The target was a DUF6968 domain-containing protein from Alphaproteobacteria, and the sequence used may cover just one domain of it.

Target sequence: MAVSFVQRTFSVDGAEVTCRFFLPEPEQGGHFQCRYEIAWPEGSRFRKAYAVDEVQALLLAMQMAHAELLSERENNGRQVLWLDQRSLGLPIANSIRDLDPGSSF

The binder was an 83-residue minibinder.

Starting sequence: HVRVQEFRYEHNGKSLDITLFFDEDENDPQSTLLVDIDDAEMARELLKELKKRVKAFDPGYSVENPYDLEHKGGNFLVVDVVA

Structure prediction before any mutation:
Amino acid sequence: MAVSFVQRTFSVDGAEVTCRFFLPEPEQGGHFQCRYEIAWPEGSRFRKAYAVDEVQALLLAMQMAHAELLSERENNGRQVLWLDQRSLGLPIANSIRDLDPGSSF
Amino acid sequence: HVRVQEFRYEHNGKSLDITLFFDEDENDPQSTLLVDIDDAEMARELLKELKKRVKAFDPGYSVENPYDLEHKGGNFLVVDVVA
């Protein structure tokens, strides 16, 4: 069983959806991989971010997870909340900051 | 084990440096590319270019699950590069 490094549970249309980030791992060629899982009600989705160091890989994975959650909100009409708030408290890419204006990361 | 391919994408005088990762883990041969683009047309054209370049680099891989967040004239493009 894989053990996550950090995680956060969201509410998606009233269901608990846990997003798990795993420890960044080195790859050949000097890159780092960070895996993450979003446990959607319809089935878990796993993705991988690649970056030049551990910190960048983790931050990018968190940005990707944030964008994925916002995409479900914006494109599929799902209510995505954290602690009953719309702001999700994850790092956010510059071009979509106003989709989560409460994000300070 | 991962292979890396880099290229510069140019569109109407704008350029982006793109890095593609071709993941060779037989149990999970995928990686995700995220590109922050300020032009929706540029994002659509980049998606076409990515499909071409991925297939040209390795026909065993493809670009899958594309989505974007078009917002205020900009685009946030996300795709998977998958064997």
């Amino acid at each position: 069983m894989a053990v996550s490094f950090v995680q956060r549970t969201f509410s998606v249309d009233g269901a608990e959806v846990t997003c798990r980030f795993f420890l960044p791992e080195p790859e050949q060629g000097g890159h780092f991989q960070c895996r993450y899982e979003i446990a959607w009600p319809e089935g878990s989705r796993f993705r991988k971010a690649y970056a030049v160091d551990e910190v960048q890989a983790l931050l990018l994975a968190m940005q990707m997870a944030h964008a994925e959650l916002l995409s479900e909100r914006e494109n599929n009409g799902r209510q995505v909340l954290w602690l009953d708030q719309r702001s999700l408290g994850l790092p956010i890419a510059n071009s979509i900051r106003d989709l989560d204006p409460g994000s300070s990361f | 084990h991962v292979r890396v391919q880099e290229f510069r994408y140019e569109h109407n005088g704008k350029s982006l440096d793109i890095t593609l990762f071709f993941d060779e883990d037989e149990n999970d041969p995928q990686s995700t590319l995220l590109v922050d683009i300020d032009d929706a047309e540029m994002a659509r054209e980049l998606l076409k270019e990515l499909k071409k370049r991925v297939k040209a680099f390795d026909p065993g891989y493809s670009v899958e699950n594309p989505y974007d967040l078009e917002h205020k004239g900009g685009n946030f493009l996300v795709v998977d590069v998958v064997a």

The site on the target combined a strand running from Arg45 to Tyr50, a helical face from Leu60 to Asn75, and a loop and short helix from Ala93 to Leu99, with Glu27, Gln28 and His31 beside the strand. All structures and binding changes described here were computed by modelling each variant with the target, and none was measured. Each round edited the best design so far, called the incumbent.

## Round 1: Thr32Ser

Thr32Ser removed a methyl group from the binder's third strand, where threonine paired its backbone with target Lys48 and touched Met64. With this edit, the models suggested, the binder might well bind the target more avidly, and the variant became the incumbent.

Serine kept the pairing, added a hydrogen bond to the backbone of target Lys48 and lay against Arg47, which binder Val78 now also reached. The smaller side chain may have let the two strands settle together.

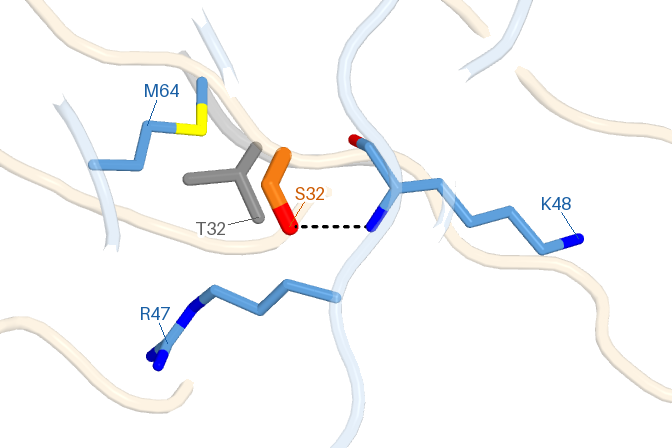
Thr32Ser, with the old side chain in gray, the new one in orange, and target Arg47, Lys48 and Met64 in blue. In every panel, a dashed line is a polar contact in that particular model; the text counts only contacts that most of the models share.

## Round 2: Tyr67Glu

Tyr67Glu replaced a fifth-strand tyrosine that hydrogen-bonded to target Arg45 and Glu72 and rested against Arg45, Glu68 and Ser71. With Tyr67Glu, predicted binding weakened sharply, and the incumbent stayed.

The variant could not be placed reliably on the target, so its contacts were unknown. A negative charge beside target Glu68 and Glu72 would plausibly have been repelled.

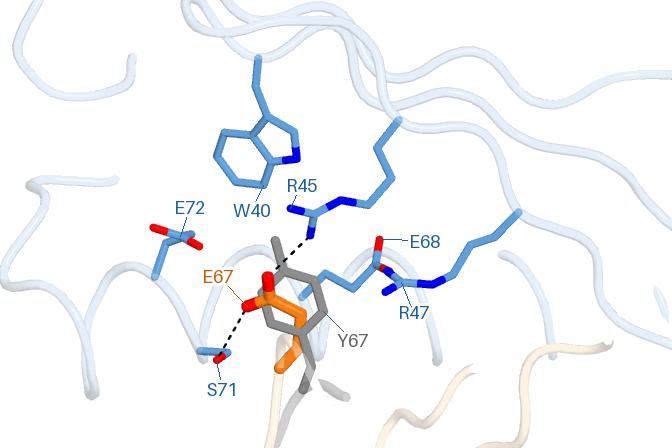
Tyr67Glu, with target Arg45, Glu68, Ser71 and Glu72.

## Round 3: Asn75Ala

Asn75Ala trimmed a residue in the binder's sixth strand whose backbone hydrogen-bonded to target Ser95. Judged against the incumbent, the variant's predicted hold on the target was firmer, and the edit was kept.

Alanine made no consistent contact with the target. Elsewhere, binder Asn65 met target Arg45, while binder His71 touched target Asp98 and binder Lys72 formed a salt bridge with it. The benefit was probably indirect, perhaps a small change in how the binder sat.

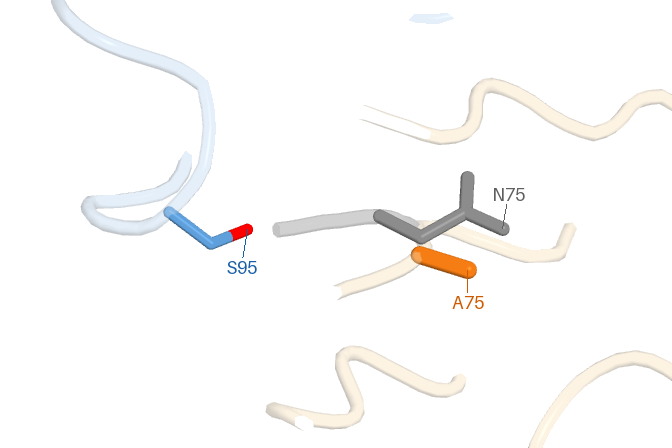
Asn75Ala, with target Ser95.

## Round 4: Val78Ile

Val78Ile added a carbon to a sixth-strand side chain that leaned on target Arg47. The models indicated that the edited binder might well bind more avidly, so it took over as the incumbent.

Isoleucine reached Met64 and Glu68 on the target helix, although binder Ser32 lost its extra hydrogen bond and binder Asn65 left target Arg45. Isoleucine shares the branched shape that suits valine to strands, and its added length likely filled space against the helix.

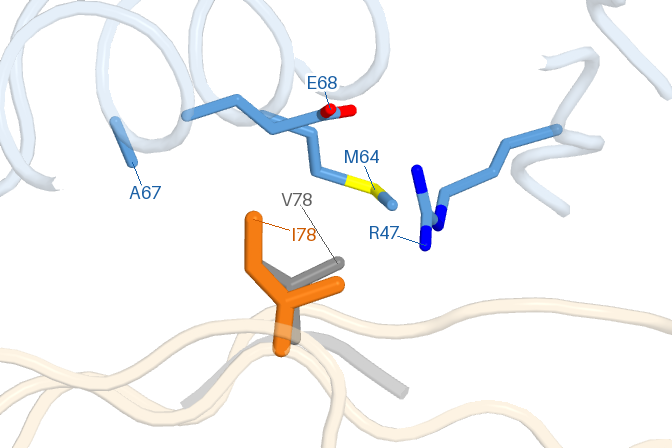
Val78Ile, with target Arg47, Met64, Ala67 and Glu68.

## Round 5: Asp36Lys

Asp36Lys reversed a charge in the binder's third strand. The aspartate touched target Ala93 and Ser95, with hydrogen bonds to the backbone of Asn94 and Ser95 and to the Ser95 side chain. With this edit, modelled binding became much weaker, and the variant was dropped.

Lysine touched only target Ser95 and made none of those bonds, while binder Tyr67, His71 and Lys72 also lost contacts. A short carboxylate can accept hydrogen bonds from a loop's backbone amides, which a long, positive lysine cannot, and this probably explained the loss.

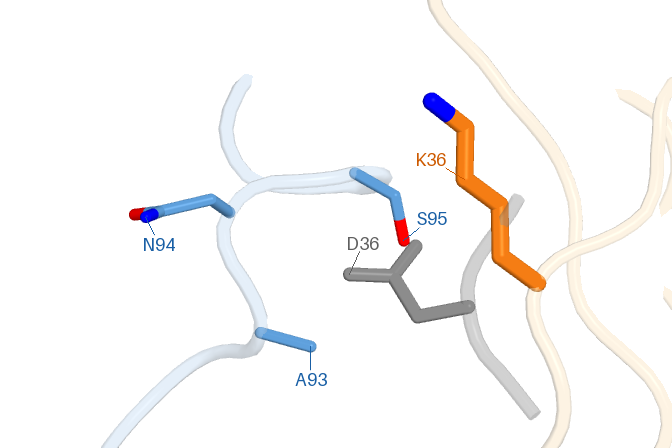
Asp36Lys, with target Ala93, Asn94 and Ser95.

## Round 6: Val2Leu

Val2Leu lengthened a first-strand residue that sat against target Tyr50. Compared with the incumbent, the variant had a far looser predicted hold, so valine remained.

Leucine still touched target Tyr50, and the contacts did not explain so large a difference.

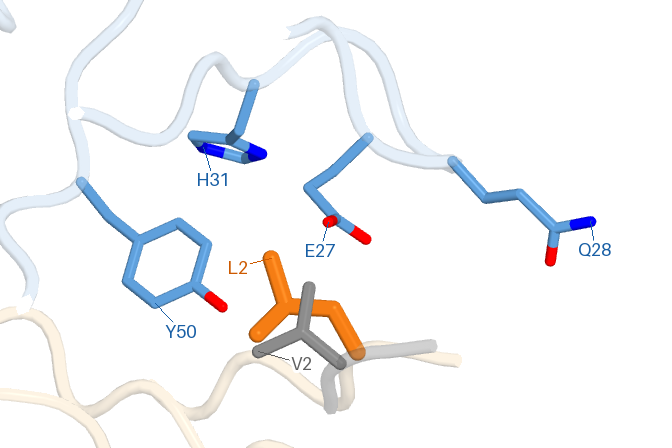
Val2Leu, with target Glu27, Gln28, His31 and Tyr50.

## Round 7: Gln30Phe

Gln30Phe put an aromatic ring in the third strand, where glutamine hydrogen-bonded to the backbone of target Phe46. With this edit, the binder was expected to bind far less avidly, and the incumbent stood.

Phenylalanine lay along target Phe46, Arg47 and Lys48 and made a backbone hydrogen bond to Lys48, while binder Ser32 also gained contacts. The bond to Phe46 was gone, however. Added surface contact apparently could not make up for depriving a backbone group of its polar partner.

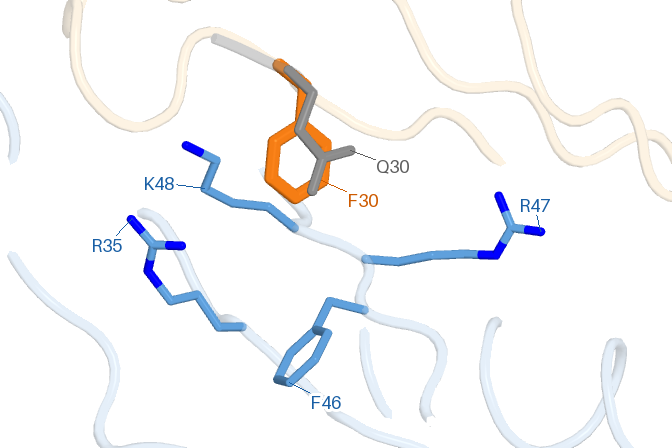
Gln30Phe, with target Phe46, Arg47 and Lys48.

## Round 8: Tyr67Gln

Tyr67Gln placed a neutral amide where the binder's tyrosine now touched target Glu68, Ser71 and Glu72 and hydrogen-bonded to Glu72. With Tyr67Gln, predicted binding held about steady, and the incumbent was retained.

Glutamine still touched target Glu68 and Ser71 and bonded to Arg47. Binder Gln30 and Ser32 gained hydrogen bonds while Asp36 lost some. Because glutamine resembles glutamate in shape, the result suggested that charge, more than loss of the ring, had hurt Tyr67Glu.

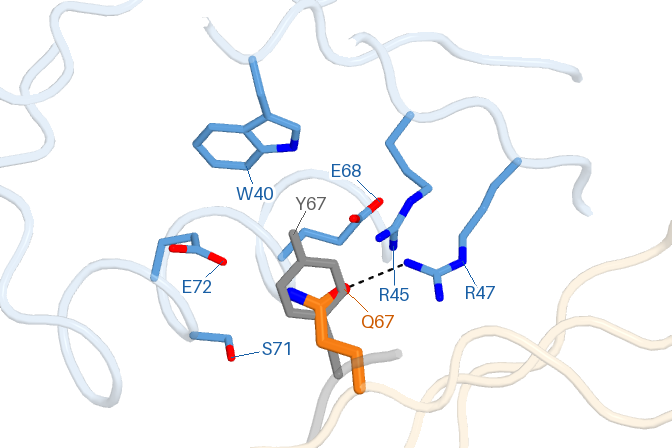
Tyr67Gln, with target Arg47, Glu68, Ser71 and Glu72.

## Round 9: Gln30Trp

Gln30Trp exchanged the binder glutamine that bonded to the backbone of target Phe46 for the largest aromatic side chain. Against the incumbent, the variant's computed hold was much looser, and it was set aside.

Like phenylalanine, tryptophan covered target Phe46, Arg47 and Lys48 and bonded to Lys48 through its backbone, but lost the bond to Phe46. Together, the two aromatics suggested that this position needed a slender side chain with a well-placed polar tip.

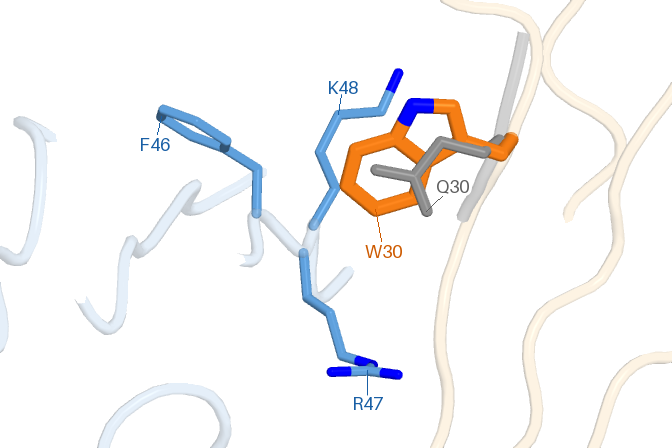
Gln30Trp, with target Phe46, Arg47 and Lys48.

## Round 10: Asp68Val

Asp68Val changed a residue in the binder's fifth strand whose backbone hydrogen-bonded to target Ser71 and Asn75. The prediction was that this binder might well bind less avidly, so aspartate stayed.

Valine kept only the bond to target Asn75. Binder Leu34 and Asp36 lost contacts, although Ser32 and Asn65 gained some. Since the position engaged the target through its backbone, the branched side chain may have acted by shifting the strand.

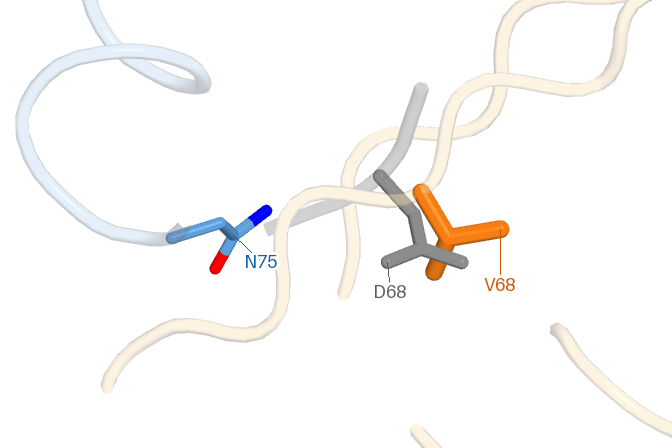
Asp68Val, with target Asn75.

## Round 11: Phe21Met

Phe21Met swapped a second-strand ring, nestled against target His31 and Tyr50, for a flexible chain. With this edit, predicted binding weakened, and phenylalanine was kept.

Methionine reached the same residues, while binder Lys72 lost some contact with target Asp98. A flat, rigid ring probably fitted the two aromatic partners better and gave up less freedom on binding.

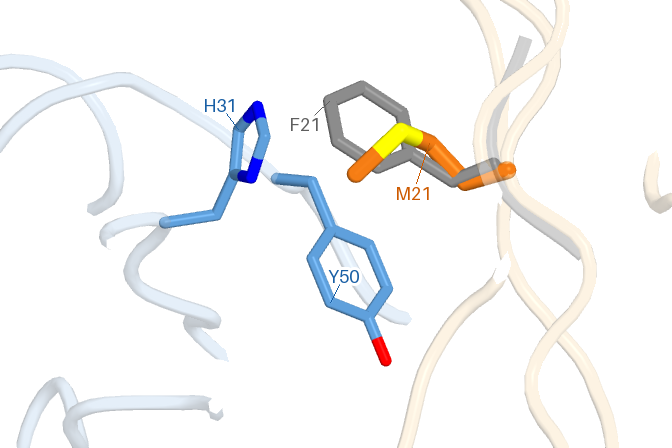
Phe21Met, with target His31 and Tyr50.

## Round 12: Phe76Val

Phe76Val shrank a sixth-strand residue that touched target Ala67 and Ile96. Judged against the incumbent, the variant's modelled hold was firmer, and the edit was carried forward.

Valine touched only target Ile96, but binder Leu69 gained contact with target Leu70 and Ser71, and the backbone of binder Ile37 bonded to target Ser95. Some contacts with target Asp98 were lost. Removing the bulky ring may have let neighbouring parts of the binder approach more closely.

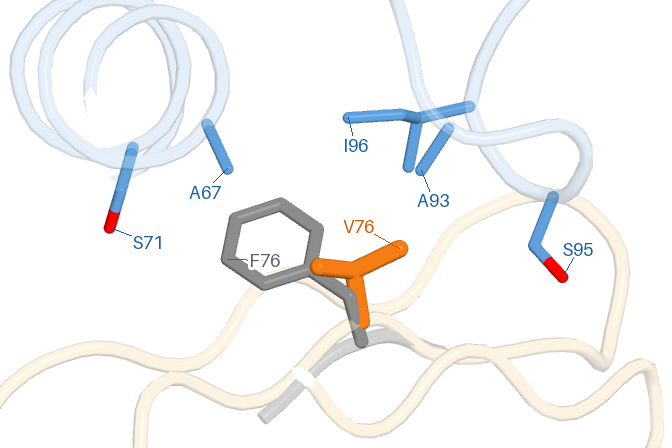
Phe76Val, with target Ala67, Ser71, Ser95 and Ile96.

## Round 13: Tyr67Leu

Tyr67Leu put an aliphatic side chain in place of the binder's tyrosine, which by then rested on target Arg47, Glu68, Ser71 and Glu72. With this edit, the models suggested, the binder might well bind more avidly, and it became the incumbent.

Leucine kept the contacts with target Glu68 and Ser71. Binder Gln30 and Ser32 gained hydrogen bonds to target Lys48 and binder Leu34 reached target Leu60, though binder Asp23 and Asp28 lay less snugly against that lysine. Given the glutamate and glutamine results, the position seemed to suit uncharged residues, with compact, nonpolar leucine perhaps fitting the helix best.

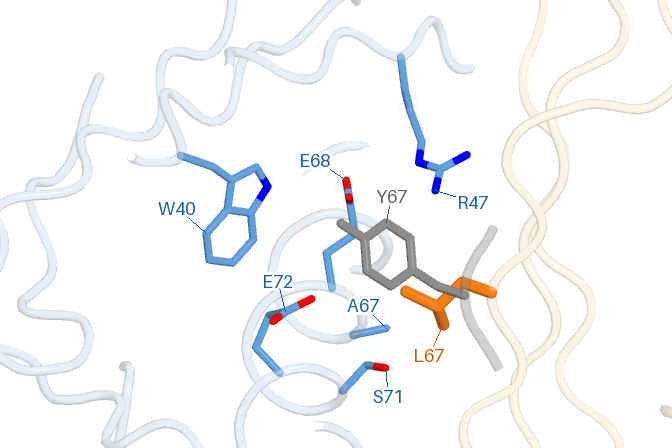
Tyr67Leu, with target Arg47, Glu68, Ser71 and Glu72.

## Round 14: His1Gln

His1Gln altered the binder's first residue, which touched and hydrogen-bonded to target Gln28 and bonded through its backbone to Glu27. With His1Gln, computed binding was essentially unchanged, and histidine remained.

Glutamine retained only the backbone bond. The contacts with target Gln28 therefore seemed to matter little, as is common at a mobile chain end.

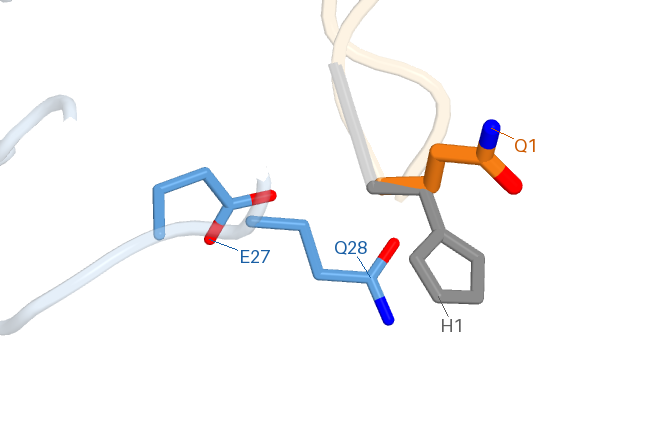
His1Gln, with target Glu27 and Gln28.

## Round 15: Val4Ile

Val4Ile enlarged a first-strand residue that only grazed target His31. The variant's predicted hold was neither firmer nor looser than the incumbent's, and the edit was not adopted.

Isoleucine made the same glancing contact. At this margin of the interface, an extra carbon apparently had little to engage.

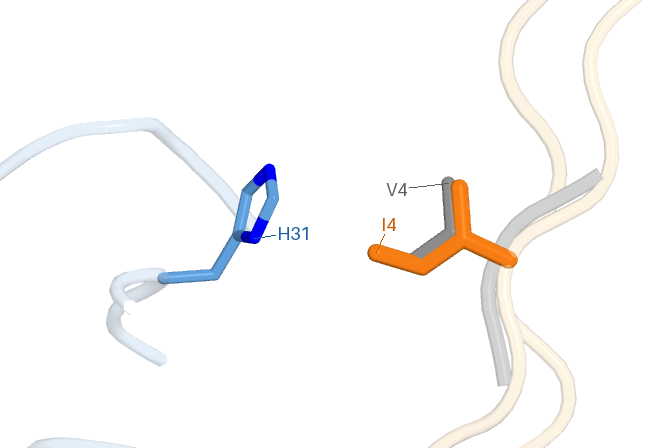
Val4Ile, with target His31.

## Round 16: Asp80Tyr

Asp80Tyr replaced a sixth-strand aspartate that lay against target Arg47 and formed a salt bridge with it. By the models' estimate, this binder might well bind less avidly, and the incumbent stayed.

Tyrosine still touched target Arg47 and hydrogen-bonded to Glu68, while contacts around Lys48 were rearranged. These changes probably failed to replace the lost charge pairing.

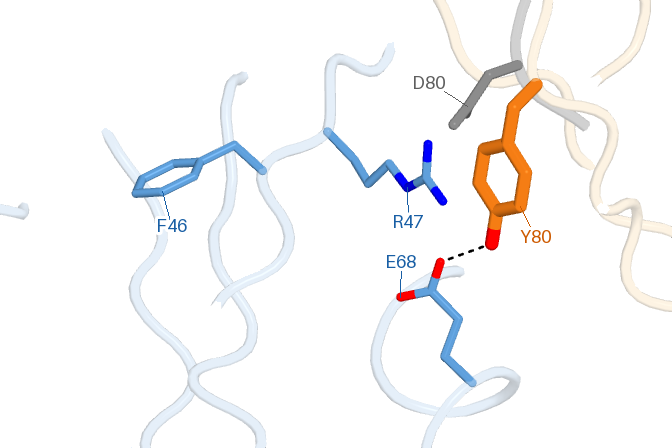
Asp80Tyr, with target Phe46, Arg47 and Glu68.

## Round 17: Ser31Asn

Ser31Asn enlarged a residue in the binder's third strand that sat against target Tyr50. With this edit, predicted binding weakened, and serine was retained.

Asparagine still touched the tyrosine, but binder Ser32 lost a hydrogen bond to the backbone of target Lys48, and binder Asp80 lost some contact with target Arg47. The extra bulk may have disturbed the neighbouring strand pairing.

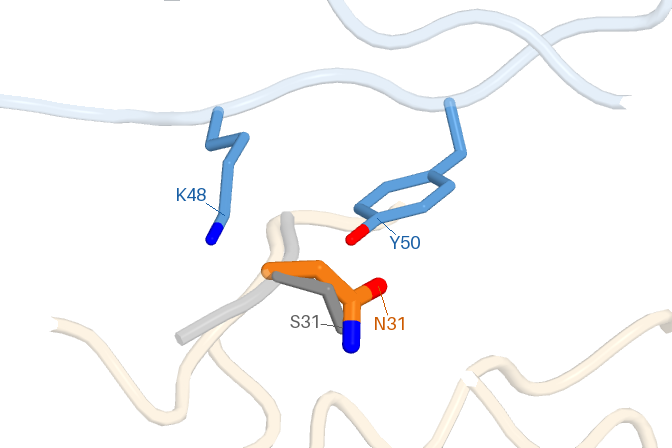
Ser31Asn, with target Lys48 and Tyr50.

## The final design

The best design came from round 13 and carried Thr32Ser/Tyr67Leu/Asn75Ala/Phe76Val/Val78Ile. Its predicted binding was far better than that of the start, and its interface was modelled with confidence.

Final sequence: HVRVQEFRYEHNGKSLDITLFFDEDENDPQSSLLVDIDDAEMARELLKELKKRVKAFDPGYSVENPLDLEHKGGAVLIVDVVA

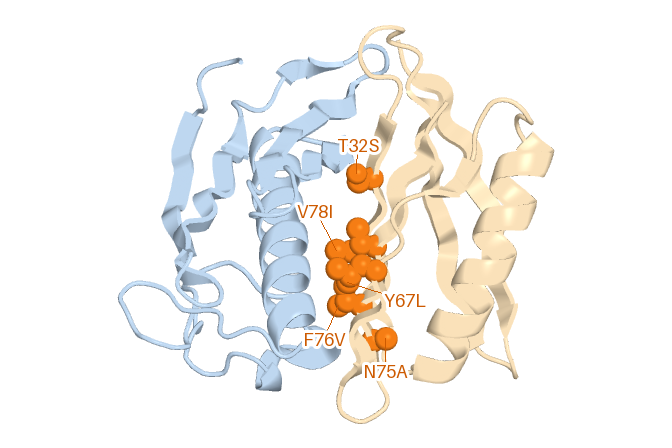
The final complex, with the target in pale blue, the binder in pale orange, and side chains that differ from the start as orange spheres.

## What this target wanted from a binder

Along the target strand, the predictions favored backbone pairing with Lys48, supported by small serines at binder positions 31 and 32 and a glutamine at 30 reaching the backbone of target Phe46. Acidic residues complemented the strand's positive charges, with binder Asp80 meeting target Arg47, and binder Asp23 and Asp28, neither of them varied, meeting target Lys48. Against target Tyr50, binder Val2 and Phe21 both outranked their hydrophobic replacements.

Across the target's helices and loop, the predictions favored aliphatic side chains of moderate size: binder Leu67, Val76 and Ile78, alongside the unedited Leu34 and Leu69. Binder Asp36 supplied hydrogen bonds to the target loop at Asn94 and Ser95, and alanine was preferred at binder position 75 despite making no steady contact. Binder positions 1 and 4 were indifferent to the edits tried.

The predictions weighed most heavily against a binder with glutamate at 67, lysine at 36, an aromatic ring at 30 or leucine at 2. They also disfavored methionine at 21, asparagine at 31, valine at 68 and tyrosine at 80.